# Designing an antibody against a VapC toxin

How does an antibody grip a surface crowded with charge? This site on a bacterial type II toxin-antitoxin VapC family toxin mixes lysines and arginine with acidic groups and small nonpolar patches. Any charge that the antibody buries must be compensated for the water it loses.

Target sequence: MRKVLIDTNMYSAFKRGNKDIVSAFQHIDYIGINIVVLAELYAGFKGSKKENSNRIELESFINSPRVHFINNDMDTADFYAQIFNSLKKKGTPIPTNDIWIAASALQNGLALFTLDKHFQYVDGLILK

Starting antibody Fv: VH: EVQLVESGGGLVQPGGSLRLSCAASGFTINNYDMHWVRQAPGKGLEWVASISPDGSLTSYADSVKGRFTISADTSKNTAYLQMNSLRAEDTAVYYCARGPNYGGRSWLFEDYFAYWGQGTLVTVSS VL: DIQMTQSPSSLSASVGDRVTITCRASQSIDDDLAWYQQKPGKAPKLLIYSADDLQSGVPSRFSGSRSGTDFTLTISSLQPEDFATYYCQQYKRYPFTFGQGTKVEIK

H: and L: mark the antibody's heavy and light chains, each numbered sequentially, and unprefixed residues belong to the target. All structures and binding effects here are computed, and none has been tested experimentally. Each variant is built on and compared with the best design so far, called the template.

## 1. H:R105I and L:R93Y

H:R105 in CDR-H3 forms a salt bridge with D98, while L:R93 in CDR-L3 rests against R16. Are H:R105I and L:R93Y good or bad for predicted binding?

Bad. The isoleucine gives up the bridge and touches A43, and the tyrosine stays against R16. Either mutation could be responsible.

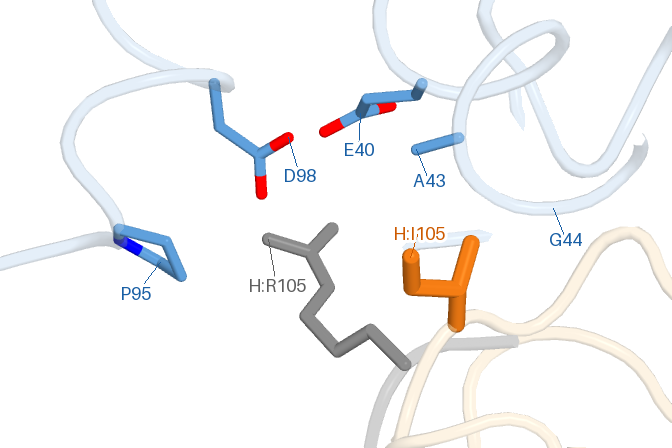
H:R105I near E40, A43 and D98, with the old side chain gray, the new one orange and target residues blue. These views use one predicted model apiece and draw its polar contacts as dashes; the text follows the consensus of the predictions, so the two can differ.

## 2. H:S56L and L:R93T

H:S56 in CDR-H2 lies against L115, and L:R93 against R16. In the model, do H:S56L and L:R93T tighten or loosen the complex?

They loosen it. The variant has no reliable placement on the target, so its contacts cannot explain why.

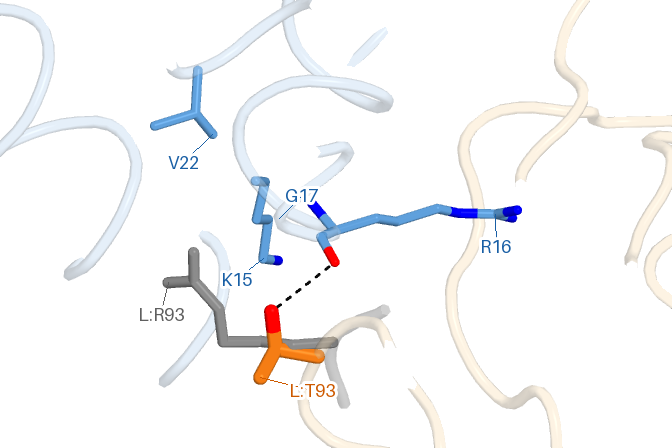
L:R93T with K15, R16, G17 and V22.

## 3. H:P100G and H:W107S

In CDR-H3, H:P100 makes no lasting target contact, while H:W107 covers T8, N9 and E40. What are H:P100G and H:W107S likely to do to binding?

Likely diminish it, and the docking is uncertain. Glycine may make the loop floppier while serine removes a broad contact surface, but this variant cannot separate the two.

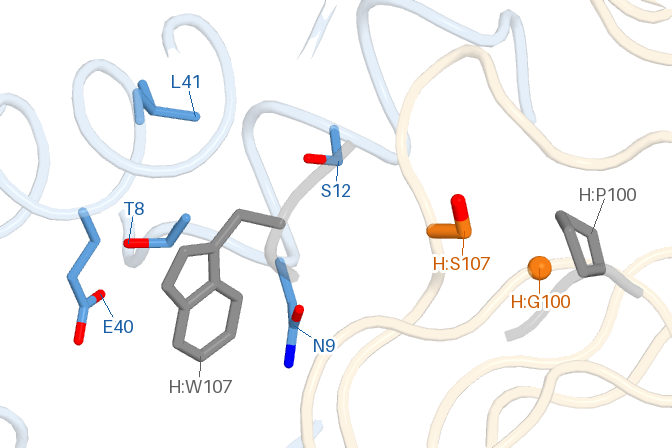
H:W107S and H:P100G laid onto the earlier pose, near T8, N9 and E40.

## 4. H:W107S

Is the binder improved by H:W107S alone, replacing the ring that covers T8, N9 and E40?

It appears not; predicted binding worsens. The serine makes a backbone hydrogen bond to R16, which probably cannot repay the lost packing of the large indole.

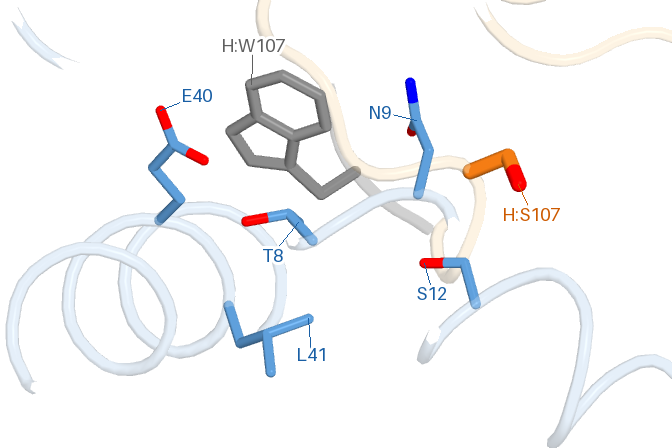
H:W107S with T8, N9, S12, E40 and L41.

## 5. H:F109I

H:F109 in CDR-H3 only grazes R16. Does H:F109I raise, lower or preserve predicted binding?

It lowers it, despite a new backbone hydrogen bond to R16. A flat ring may support this loop better than a branched side chain does.

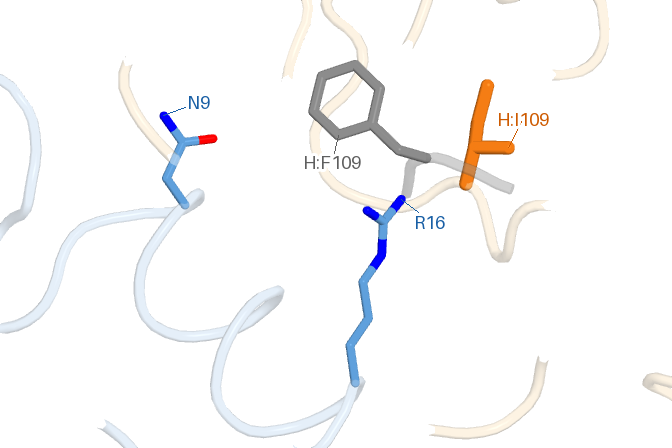
H:F109I with N9 and R16.

## 6. H:F109Y

H:F109Y adds a hydroxyl to that same ring at the edge of R16. Is the variant expected to bind worse than the template?

No, it is predicted to bind better and becomes the template. The tyrosine shows no consistent target contact in this model, leaving the gain unexplained.

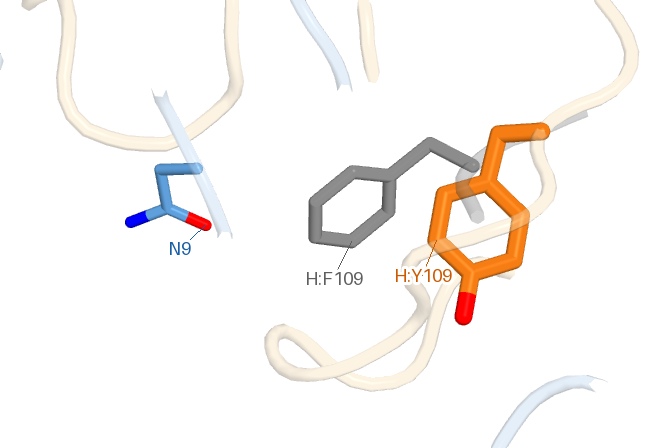
H:F109Y with N9.

## 7. L:Y94L

L:Y94 in CDR-L3 lies across R16, G17 and N18. It hydrogen bonds to R16 both backbone to backbone and through its side chain. Is L:Y94L good or bad for predicted binding?

Very bad. Leucine keeps the backbone bond and touches the same residues, but the side-chain bond goes, as does the packing of H:L57 on N18. Leucine may fit this stretch less well than a flat ring.

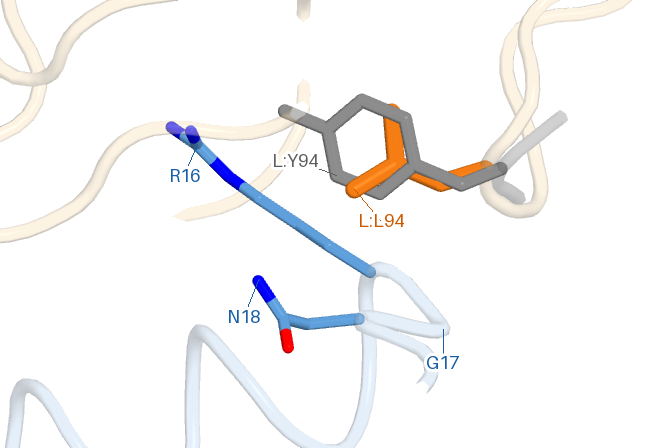
L:Y94L with R16, G17 and N18.

## 8. L:Y94F

L:Y94F removes only the hydroxyl that bonds to R16. Does it tighten or loosen the modelled complex?

It tightens it, and this variant becomes the template. Phenylalanine keeps the backbone bond and the packing on R16, G17 and N18. The ring therefore seems to be what matters, and the hydroxyl may cost more to strip of water than its bond returns.

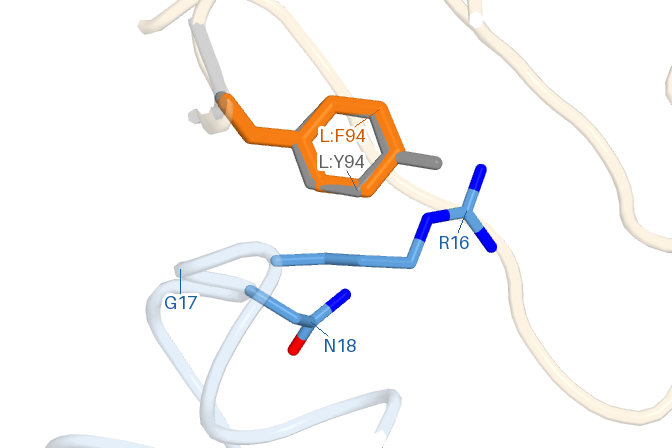
L:Y94F with R16, G17 and N18.

## 9. H:Y102F and H:Y109G

H:Y102 in CDR-H3 has no regular target contact, while H:Y109 now sits against S12 and R16. What are H:Y102F and H:Y109G likely to do to binding?

Likely diminish it greatly. H:F102 still makes no steady contact, and glycine trades the ring's packing for a backbone hydrogen bond to R16. H:D33 loses its salt bridge to R16, and H:L57 and H:S59 release N18. The missing ring is a plausible cause, though the mutations come together.

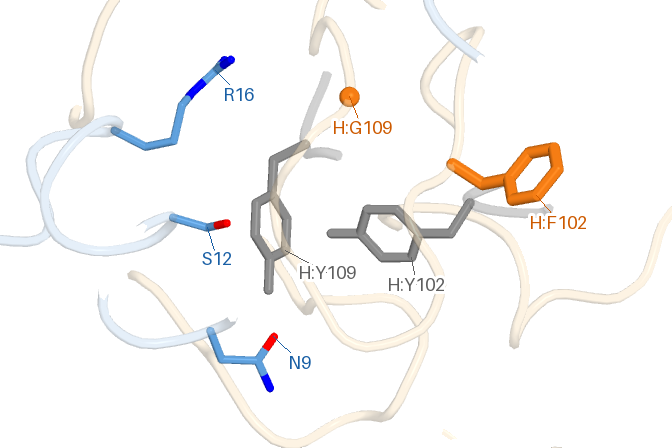
H:Y109G and H:Y102F with N9, S12 and R16.

## 10. H:S106H and L:D31Y

H:S106 in CDR-H3 brushes N9, and L:D31 in CDR-L1 has no stable target contact. Is the binder improved by H:S106H and L:D31Y?

It appears so in the prediction, and both enter the template. Histidine still only brushes N9, while tyrosine lies against K49 and K50. Neighboring L:D30 gains contacts with K50 and S53. Lysine's hydrocarbon stem suits an aromatic partner, which may explain the gain, though neither mutation is tried alone.

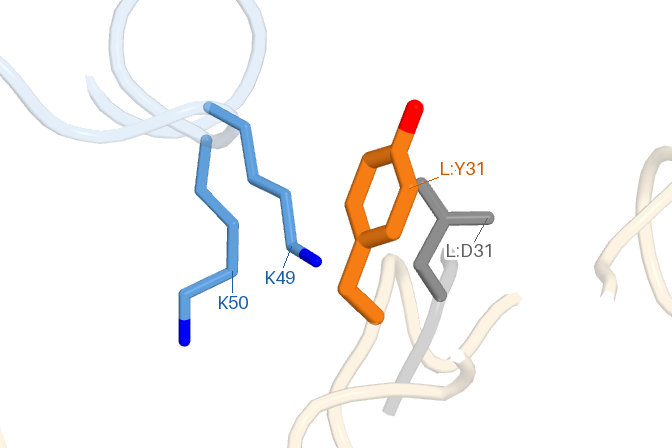
L:D31Y with K49 and K50.

## 11. L:D30V and L:F94L

L:D30 touches K50 and hydrogen bonds to S53, while L:F94 covers R16, G17 and N18. Do L:D30V and L:F94L raise, lower or preserve predicted binding?

They lower it. Valine touches S53 without the hydrogen bond and leaves K50. Leucine keeps the backbone bond but stops packing on R16. This fits a preference for a ring at L:94, although valine may share the blame.

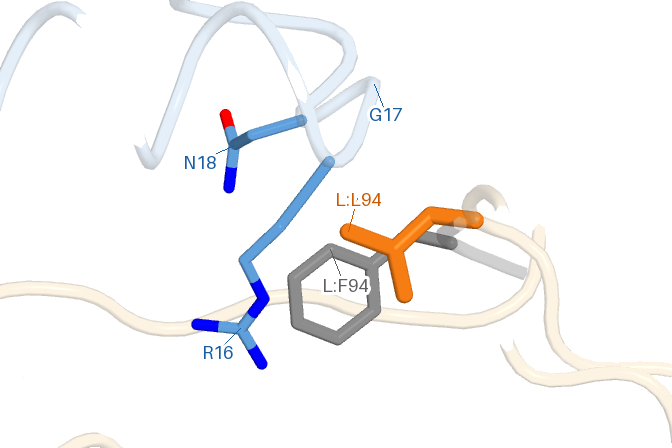
L:F94L with R16, G17 and N18.

## 12. H:R105F

H:R105 now forms salt bridges with both E40 and D98. Is the binder expected to be worse after H:R105F?

No, predicted binding is about the same, and the template keeps arginine. Phenylalanine settles against A43 and G44, perhaps making up in packing what it loses in charge pairing.

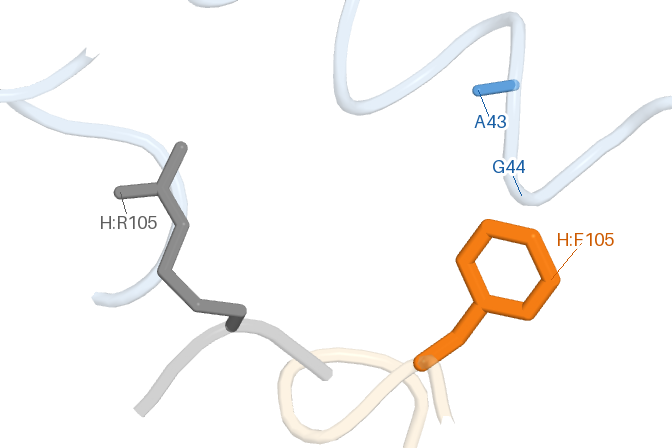
H:R105F with A43 and G44, the old binder laid onto the new pose.

## 13. H:S56G and H:D111F

H:S56 contacts L115, and H:D111 in CDR-H3 forms a salt bridge with R16. Are H:S56G and H:D111F good or bad for predicted binding?

Bad. Glycine scarcely reaches L115, and phenylalanine finds no steady partner. R16 loses its bridges to H:D111 and H:D33 and gains one to L:D32. Either this rearrangement or the reduced packing could account for the decline.

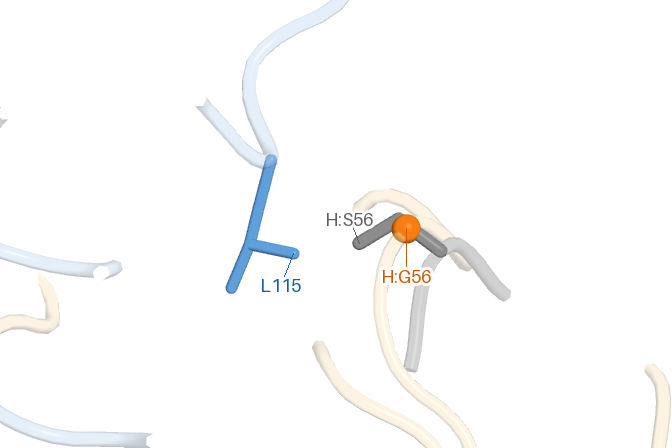
H:S56G with L115.

## 14. H:L108V and L:S50L

H:L108 in CDR-H3 rests on G44 and F45, and L:S50 in CDR-L2 makes a backbone hydrogen bond to K49. Do H:L108V and L:S50L tighten or loosen the modelled complex?

They tighten it, and both are kept. Valine preserves the contacts with G44 and F45, while leucine retains the bond and adds packing on K49. H:E110 gains packing on K50, though H:W107 loses contact with L41 and a hydrogen bond to E40. Better coverage of the lysines may help, but neither mutation can be credited alone.

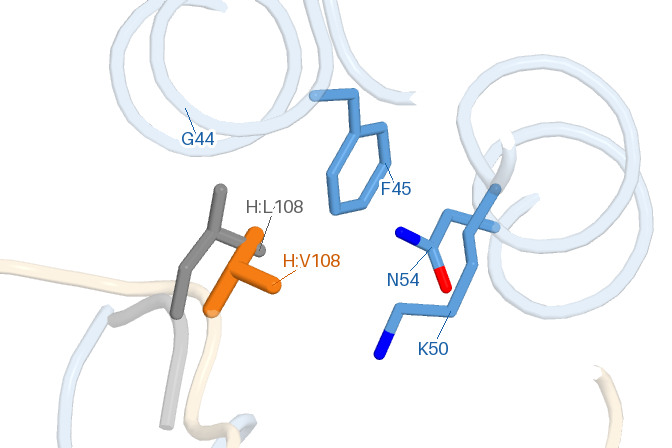
H:L108V with G44, F45, K50 and N54.

## What the target asks of a binder

The best design carries H:S106H, H:L108V, H:F109Y, L:D31Y, L:S50L and L:Y94F. It is predicted to bind far better than the start, with a confidently modelled interface.

Final sequence: VH: EVQLVESGGGLVQPGGSLRLSCAASGFTINNYDMHWVRQAPGKGLEWVASISPDGSLTSYADSVKGRFTISADTSKNTAYLQMNSLRAEDTAVYYCARGPNYGGRHWVYEDYFAYWGQGTLVTVSS VL: DIQMTQSPSSLSASVGDRVTITCRASQSIDYDLAWYQQKPGKAPKLLIYLADDLQSGVPSRFSGSRSGTDFTLTISSLQPEDFATYYCQQYKRFPFTFGQGTKVEIK

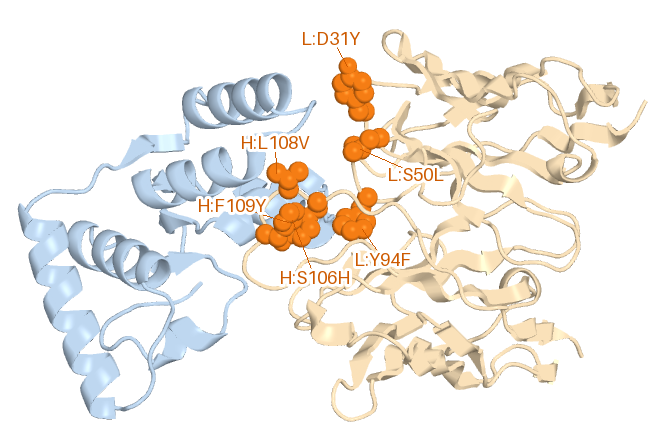
The final complex, with the target pale blue, the binder pale orange and changed side chains as orange spheres.

The predictions favor aromatic rings at the core: tryptophan at H:107 over T8, N9 and E40, tyrosine at H:109 beside S12 and R16, and phenylalanine at L:94 across R16, G17 and N18.

Around them, the favored design both pairs charges and covers nonpolar surface. H:D33 and H:D111 bridge R16, L:D52 and L:D53 bridge K49, and H:E110 and L:D32 bridge K50. L:Y31 and L:L50 add packing along that lysine pair, and H:V108 covers G44 and F45. H:105 accepts either arginine or phenylalanine.

The predictions argue against replacing the core rings with small or aliphatic residues, even when a new backbone hydrogen bond appears. More tentatively, since the evidence comes from paired mutations, they favor leaving H:S56, H:D111, L:D30 and L:R93 in place.